Side-chain swaps in a minibinder against a nucleoside 2-deoxyribosyltransferase domain protein

How does a small protein grip a surface that mixes greasy side chains, flexible arginines and exposed backbone? It has to cover the nonpolar parts without stranding polar groups away from water. That was the problem this site posed for a 64-residue minibinder, on a nucleoside 2-deoxyribosyltransferase domain-containing protein from Streptomycetaceae. Every structure here, and every gain, loss or tie, was a computational estimate rather than a measurement.

Target sequence: MRLVEYPQHYEPDGSPSIYLAGSGTSRPGWQASAVALLDAAGFTGAVLNPQPCDPATGPSGAWTSSGWQEHNLRRNGVVLLWCPLGAQQIRDVHLSRHSRTALVVGCDRGDPAQRAVHAELLALMPRLSIVTDLAATVRAALAHFNAPAATRP

Starting binder: SLHIKLSDENVPIFMRYLKKLRKAQRKGDKKRIIKLLKKVKNPTVRAVFRYLYPEAFEEIDANQ

Predicted complex (target, then binder):
């Protein structure tokens, strides 16, 4: 597995890639948990983390955080969106990704406010799957690449 | 963990009810919400609404 964290340069090579979209502030450490789940599942592609716990000092290639996110959001096989803040974030991610990039959205079942977000998601995109925990969301992202069966929860 | 995907035939059914349910919710019309949810016959669509409106379904289930 190749982990690419802001502000590191990402060069796509045609292999599977997953971009970890979502707010770290409402779910601290979720990106690290997603990386661990992907690694344990035997994912061999690239994982892009826009919000590492300990980002490298100084921007690599002079990237701002927003510039790095805008640049790399379009260059993946899957965008994994965990616990979106509302319909606007879902719409922004949907419109900003490459049209051939899959979008997988998860909303934490344990948080009643996320039910309201799921209702907004389904009103905008009724064909998206409803996924309600991070492990299931990671499996849904891996299913896009036909991940090995050993990745059971 | 919940993983539900609506089929193409279920999407129009779901959207028709969701529009009415969201309007009733904005008005605070709890009786209308319960009345609408009782009308949902499709099992998959009903399962999605049970997830989205769990308190309303607790009341529906309690009165059976």
């Amino acid at each position: 597995m190749r982990l690419v964290e802001y502000p590191q340069h990402y060069e796509p090579d045609g292999s599977p890639s997953i971009y970890l979209a979502g707010s770290g502030t409402s779910r601290p450490g979720w990106q690290a948990s997603a990386v661990a789940l992907l690694d344990a599942a035997g994912f061999t592609g690239a994982v892009l983390n826009p919000q590492p716990c300990d980002p490298a000092t100084g921007p690599s290639g002079a990237w701002t955080s927003s510039g790095w996110q805008e640049h790399n959001l379009r260059r993946n096989g899957v965008v994994l969106l965990w616990c979106p803040l509302g319909a606007q974030q879902i719409r922004d991610v949907h419109l900003s990704r490459h049209s051939r990039t899959a979008l997988v959205v998860g909303c934490d079942r344990g948080d009643p406010a996320q039910r309201a977000v799921h209702a907004e998601l389904l009103a905008l995109m009724p064909r998206l799957s409803i996924v309600t925990d991070l492990a299931a969301t990671v499996r849904a992202a891996l299913a896009h690449f036909n991940a090995p069966a050993a990745t059971r929860p | 963990s919940l993983h539900i995907k609506l089929s193409d035939e279920n999407v129009p059914i779901f959207m028709r009810y969701l529009k009415k349910l969201r309007k009733a919710q904005r008005k605070g019309d709890k009786k209308r919400i319960i009345k609408l949810l009782k009308k949902v016959k499709n099992p998959t669509v009903r399962a999605v609404f049970r997830y989205l409106y769990p308190e309303a379904f607790e009341e529906i289930d309690a009165n059976q």

Residues numbered above 100 belong to the target, and all swaps were in the binder. At the start, the binder's N-terminal loop ran along target Ser129 to Thr132, helix 1 lay against Leu122, Ala123 and Pro126, and helices 3 and 4 covered Arg115, His118 and Ala119. Each mutant was made from the best design so far and compared with it.

1. The predicted affinity of I4Y/L18I/R22E/L52S came out behind that of the starting design. Binder Leu18 had rested on target Ala123, with Arg22 grazing it, Leu52 had covered His118 and Ala119, and Ile4 had paired backbones with Ile130. The mutant could not be placed reliably. Serine at 52 may have left nonpolar surface uncovered, though any of the swaps could have contributed.

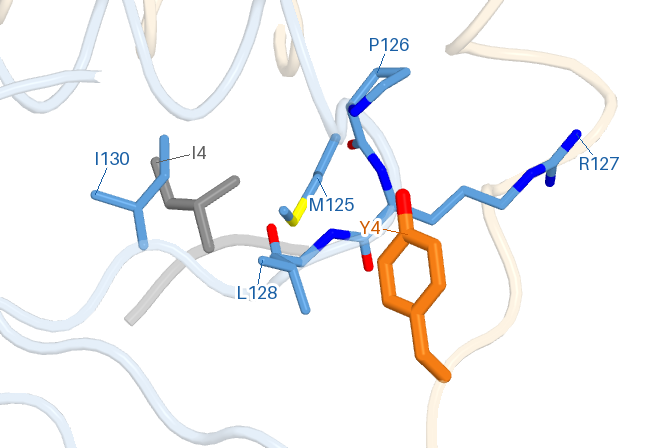
I4Y laid onto the earlier pose near target Leu128 and Ile130, with the old side chain gray, the new one orange and target residues blue. These views use one predicted model apiece and draw its polar contacts as dashes; the description keeps to bonds found in a majority of the models.

2. I4G/P54S seemed to hurt predicted binding. Ile4 had hydrogen-bonded to target Ile130 through its backbone, and Pro54 in helix 4 had leaned on Arg115. Glycine can make the same backbone bond, but both swaps add flexibility, which might explain why no convincing complex emerged.

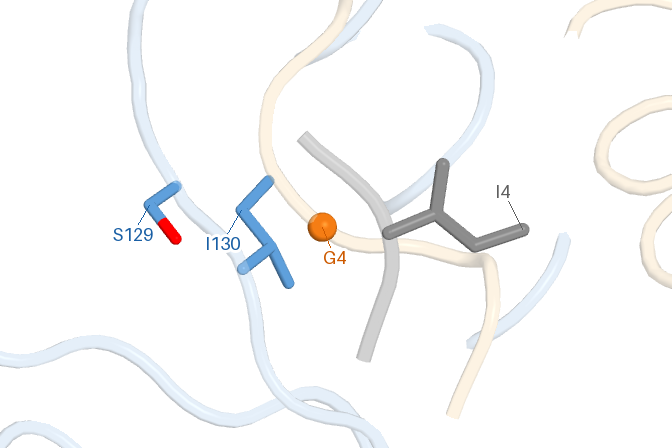
I4G beside target Ser129 and Ile130.

3. D8N/F14N was predicted to be a worse binder than the starting design. Asparagine at loop position 8 removed the charge behind a salt bridge to target Arg127, while at 14 it replaced a helix 1 ring that had covered Leu122. Either loss could account for the result, and the new contacts were too uncertain to say which.

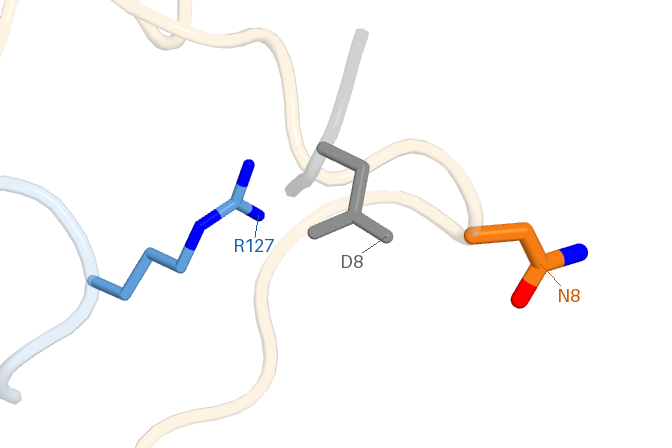
D8N overlaid on the earlier pose, with target Arg127.

4. Modelled binding improved after L2Q/L18H/V48L, and this became the best design so far. Gln2 kept the backbone pairing with target Thr132, lost another hydrogen bond to it, and reached Ala136 and Arg139. His18 retained leucine's contact with Ala123, spread onto Ala119 and Leu122, and hydrogen-bonded to the Ala119 backbone. Leu48 in helix 3 lay on Leu122, where valine had lain on Ile130. Binder Ile4 and Arg22 also settled against His118 and Ala123, respectively. Histidine plausibly suited this alanine patch by offering both a flat face and a polar edge, but its share of the gain was not isolated.

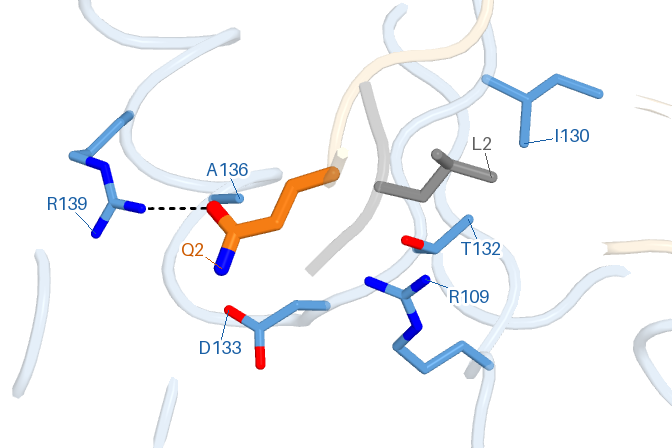
L2Q among target Thr132, Ala136 and Arg139.

5. The computed affinity of Q2L/N10E/F57A fell far behind the best design so far, with no dependable bound structure. Leucine could not keep Gln2's hydrogen bond to target Arg139. Neither Asn10 in helix 1 nor Phe57 in helix 4 had touched the target steadily, so any harm there was probably indirect, perhaps through the loss of a large ring from the binder's own packing.

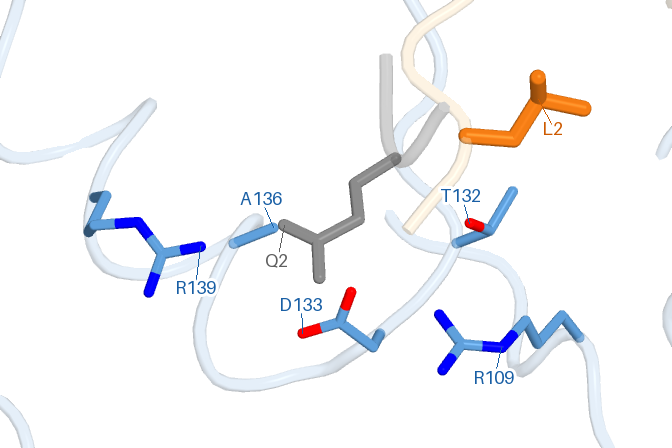
Q2L near target Thr132 and Arg139.

6. H18F/R22E/E55I appeared to hurt badly in the prediction, leaving the binding mode unresolved. Phenylalanine lacked the ring nitrogen for His18's bond to the target Ala119 backbone. Glutamate reversed the charge of Arg22, which had lain on Ala123, and isoleucine ruled out Glu55's salt bridge to Arg115. These effects could not be separated.

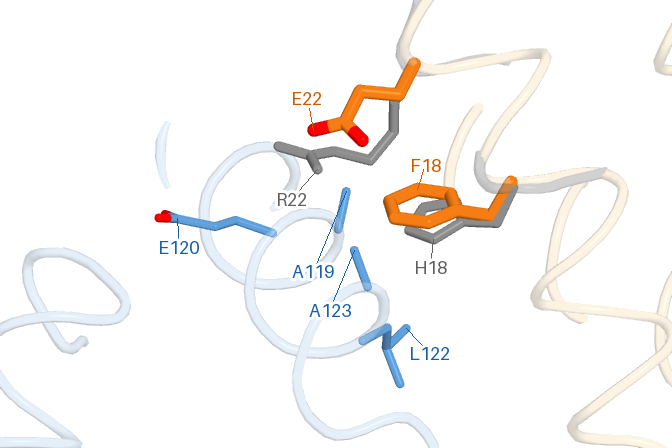
H18F and R22E on the earlier pose, near target Ala119, Glu120 and Ala123.

7. Q2L/I34K was modelled as a much worse binder than the best design so far. The bond from Gln2 to target Arg139 was again given up, while Ile34 in helix 2 had made no lasting contact with the target. With no trustworthy pose for the mutant, the contacts did not explain so large a drop.

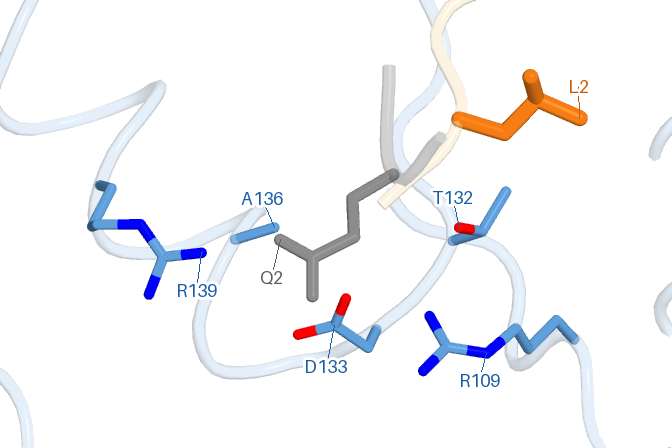
Q2L with target Thr132, Ala136 and Arg139.

8. Predicted binding improved after Q2L/N10E, and both swaps were carried forward. Leu2 gave up target Ala136 and Arg139 but packed against Thr132 and recovered the extra backbone hydrogen bond to it. Binder Leu48 added Ile130, while Ile4 slipped off His118 and Arg22 eased away from Ala123. Glu10, like the asparagine before it, had no steady partner on the target. This mutant differed from mutant 5 only in keeping Phe57, which pinned that loss on F57A and suggested a structural role for the ring.

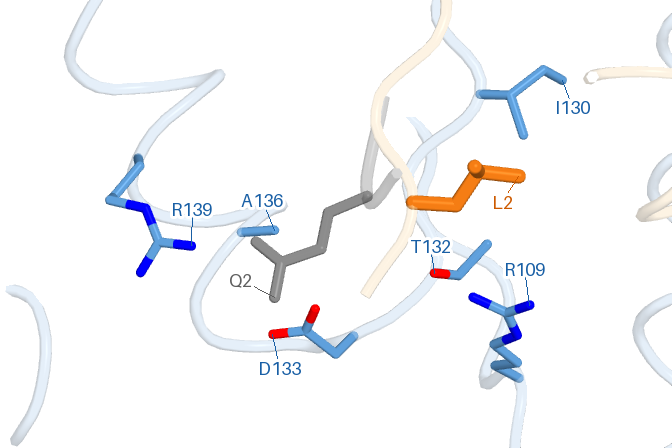
Q2L alongside target Ile130, Thr132 and Asp133.

9. V11M/A47R/Y51I/L52T came out far behind in predicted affinity, and its placement was uncertain. Tyr51 in helix 3 had spanned target Arg115, His118, Ile130 and Thr132 and hydrogen-bonded to His118. Isoleucine offered neither that reach nor a hydroxyl, making it a reasonable suspect. However, the same mutant also disturbed Val11 on Pro126 and Arg127, shortened Leu52 over Ala119, and put a charge at 47, which had no regular target contact.

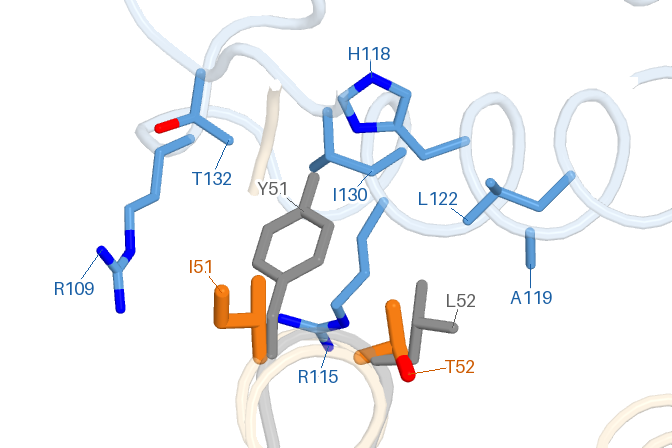
Y51I and L52T superposed on the earlier pose, by target Arg115, His118 and Ala119.

10. L6M/I34K/L48V/E55R seemed to help predicted binding and became the best design so far. Met6 in the loop brushed target Leu122 as well as Pro126, Val48 kept Ile130 but left Leu122, and binder Phe14 extended onto Pro126. Arg55 lost the salt bridge to Arg115, so that pair was evidently dispensable here. Lys34 stayed off the interface, and its presence showed that the lysine of mutant 7 could be tolerated in another background. These small contact changes did not clearly explain the gain.

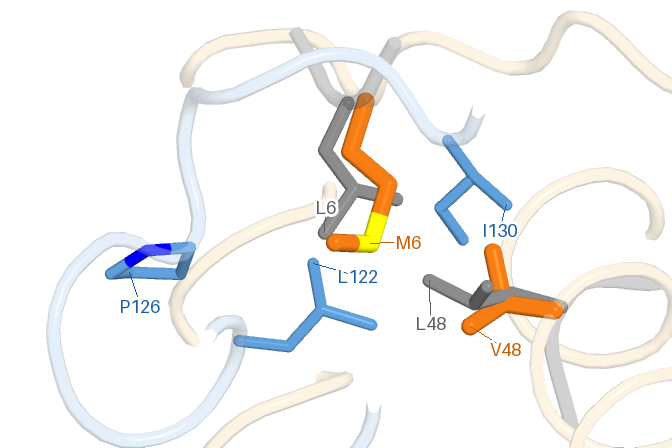
L48V and L6M with target Leu122, Pro126 and Ile130.

11. L2G/Y51R was expected to be a far worse binder than the best design so far, and yielded no credible complex. Glycine removed the side chain that had packed on target Thr132. Arginine replaced Tyr51's broad ring with a flexible cation close to target Arg115, where repulsion may have added to the lost packing.

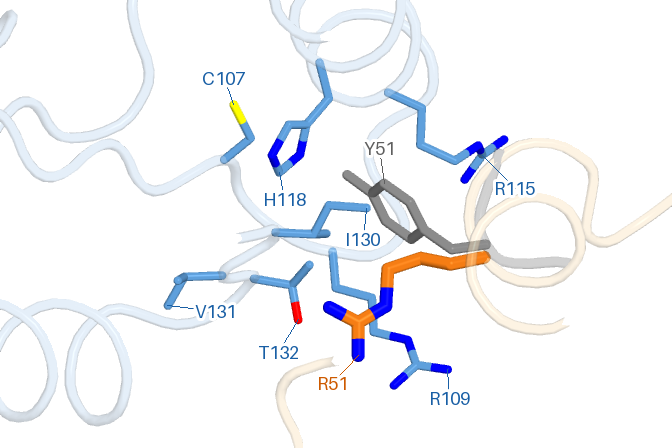
Y51R set on the earlier pose, among target Arg109, Arg115 and His118.

12. Computed binding deteriorated sharply after L2W/D8E/F14W. Each swap kept the broad chemistry but added size: at 2 against target Thr132, at 8 opposite Arg127, and at 14 over Leu122 and Pro126. Crowding or a misaligned salt bridge was possible, although the model was too unsure of the pose to show either.

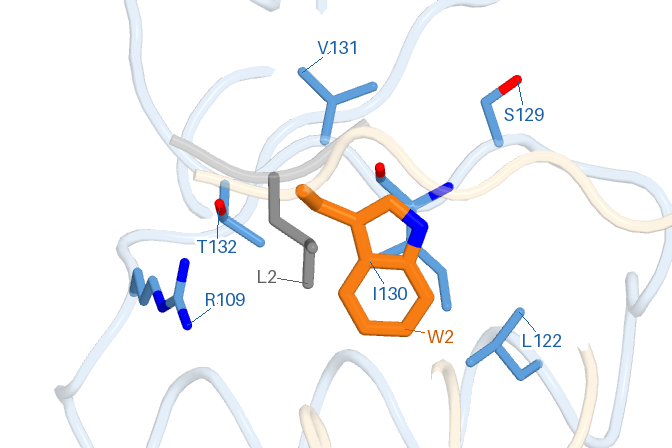
L2W overlaid on the earlier pose, near target Ile130, Val131 and Thr132.

13. The modelled affinity of I4Y/R22K/Y51S ended up well behind the best design so far, without a well-defined interface. Lysine kept the charge of Arg22, which had only skimmed target Ala119, Glu120 and Ala123. The other swaps looked more disruptive. Tyrosine added bulk where Ile4 paired with Ile130, and serine at 51 kept a hydroxyl but lost the ring that had carried it to His118.

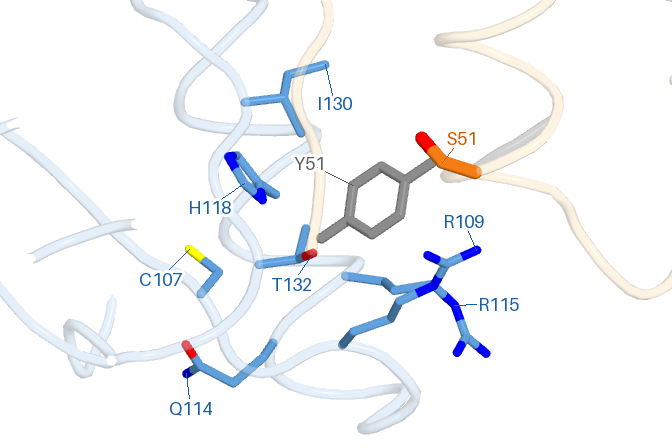
Y51S on the earlier pose, facing target Arg115, His118 and Ile130.

14. I4Q/K5N/F14H looked very damaging to predicted binding. Ile4 and Lys5 had lain along target Ile130 and Ser129, and Phe14 on Leu122 and Pro126. No firm pose replaced those contacts. Like asparagine in mutant 3, histidine at 14 presented polar atoms to a nonpolar patch, though neither was tried alone.

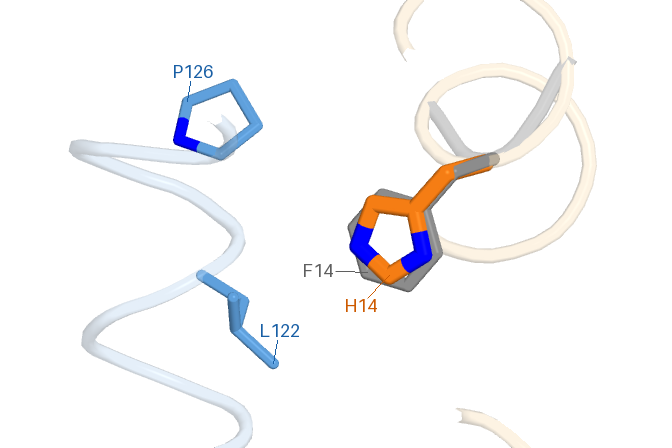
F14H laid onto the earlier pose, with target Leu122 and Pro126.

15. S1Y/L2M/P54E was predicted to be a much worse binder, even though its contacts looked respectable. Tyr1 lost serine's hydrogen bond to target Asp133 but packed on Asp133 and Ala136. Met2 kept the bonds to Thr132 and added Ile130, and Glu54 stayed against Arg115 and formed a salt bridge with it. The lost serine bond or proline's rigidity may have mattered, but the contacts alone did not account for the drop.

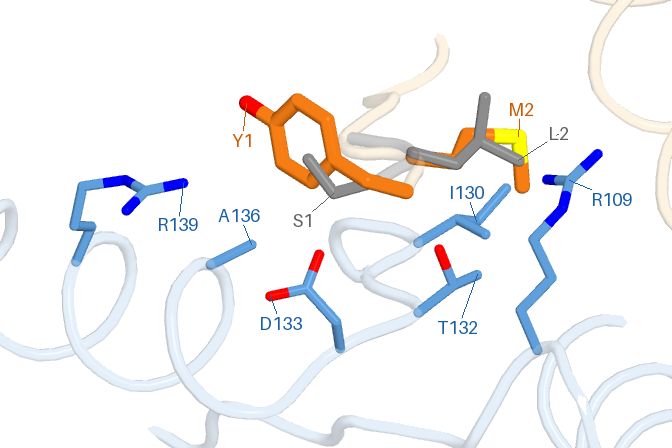
L2M and S1Y near target Ile130, Thr132, Asp133 and Ala136.

16. After M6I/M15Y/H18F/Y51F, expected binding fell steeply and the complex was poorly defined. Both phenylalanines kept a ring but removed a hydrogen-bonding group, His18's to the target Ala119 backbone and Tyr51's to His118. That hinted that ring packing was not enough. However, Met15 on Ala123 and Pro126 had also become a stiffer, larger residue, and the peripheral Met6 a branched one.

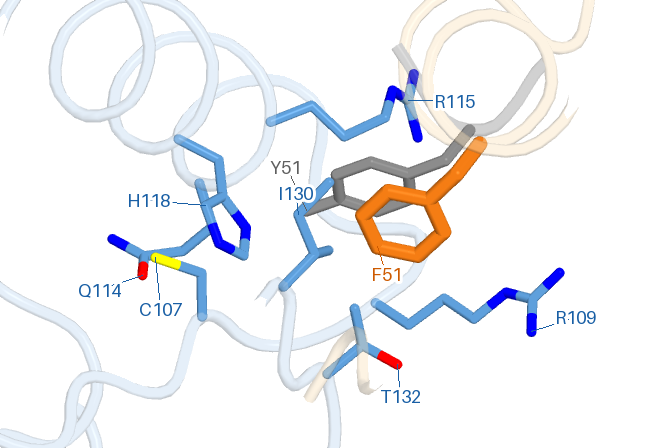
Y51F superposed on the earlier pose, near target Arg115, His118 and Thr132.

17. I4K/L52I trailed the best design so far by a wide margin in predicted affinity. Lysine put a charge where Ile4 paired with target Ile130. Isoleucine kept Leu52's greasiness but moved its branch next to the backbone, which may have fitted helix 3 or target Ala119 less well. No reliable structure was available to distinguish the two.

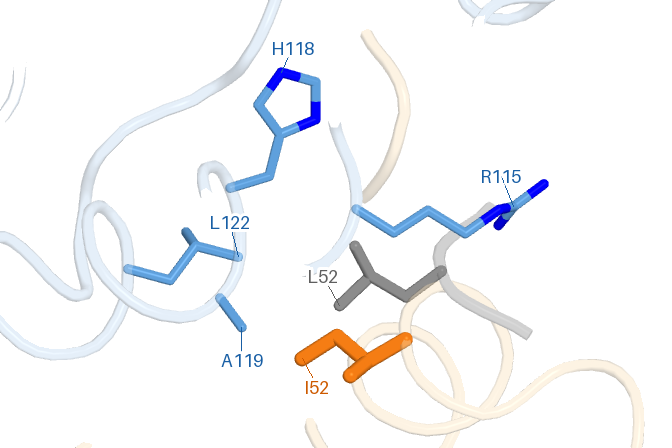
L52I beside target His118, Ala119 and Leu122.

18. H3R/V11D/L52F seemed to hurt modelled binding severely, and no pose could be trusted. His3 in the loop had rested on target Val131 and Ala140, Val11 on Pro126 and Arg127, and Leu52 on Ala119. The swaps brought charges to two largely nonpolar contacts and a bigger ring to the third, any of which might have fitted poorly.

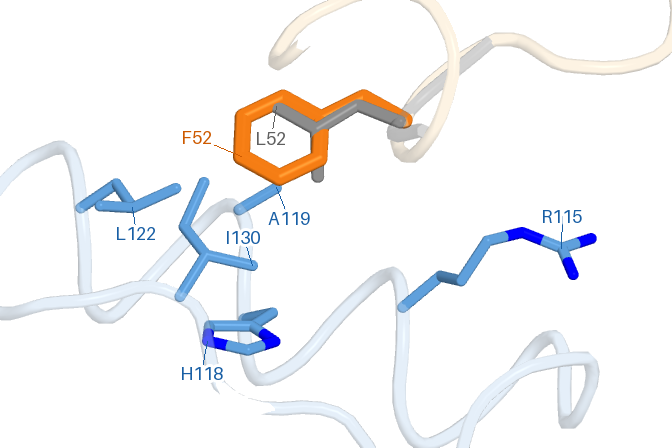
L52F set on the earlier pose, by target His118, Ala119 and Leu122.

19. I4F/D8N was computed to be a far worse binder than the best design so far. Phe4 packed on target His118, but the backbone bond to Ile130 disappeared, as did the packing of binder Val48 and Tyr51 on Ile130. Asn8 made only a hydrogen bond to Arg127 in place of the salt bridge, and Val11 lost Arg127 too. His3 gained a hydrogen bond to Ser129. The larger ring may have pried the binder off Ile130, although the lost charge could also have contributed.

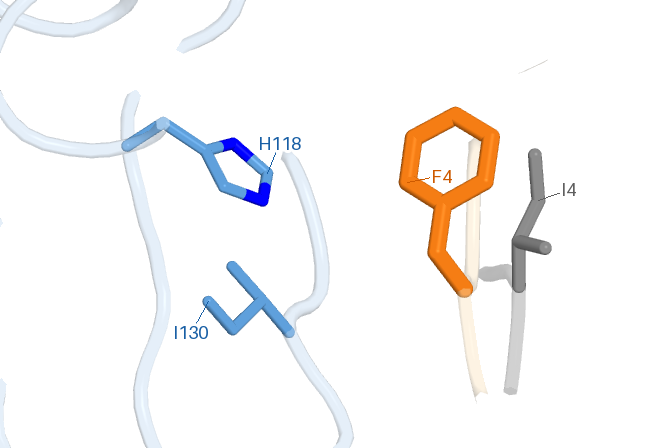
I4F with target His118 and Ile130.

The best design overall was mutant 10, predicted to bind far better than the start and with a confidently modelled interface. It retained L6M/N10E/L18H/I34K/E55R, while positions 2 and 48 had returned to their original residues.

Final binder: SLHIKMSDEEVPIFMRYHKKLRKAQRKGDKKRIKKLLKKVKNPTVRAVFRYLYPRAFEEIDANQ

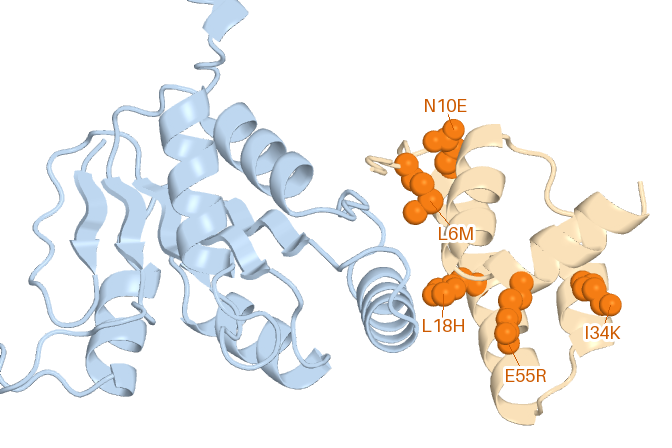
The whole final complex, with the target pale blue, the binder pale orange and side chains that differ from the start as orange spheres.

So what did this target want? Since swaps came in groups, most single-position preferences remained inferences. The predictions favored an N-terminal stretch paired backbone to backbone with target Ile130 and Thr132, using medium aliphatic residues, Leu2 and Ile4, although glutamine at 2 also appeared in an improved design. Ser1 supplied a small hydroxyl for target Asp133, and Asp8 a short acid for Arg127.

Over the target's Ala119 to Pro126 surface, they favored nonpolar Val11, Phe14, Met15 and Leu52, plus a histidine at 18 able to both pack and bond to backbone. Tyr51 provided a ring and hydroxyl for the area around target His118, supported by valine or leucine at 48 on Ile130 and by Pro54 on Arg115.

The models argued against replacing Ile4, Tyr51 or Leu52, putting polar groups at 11 or 14, neutralizing Asp8, and trimming Phe57 despite its lack of steady target contact. They gave little reason to chase a salt bridge to target Arg115: one design improved while losing it, and another fell far behind while gaining one.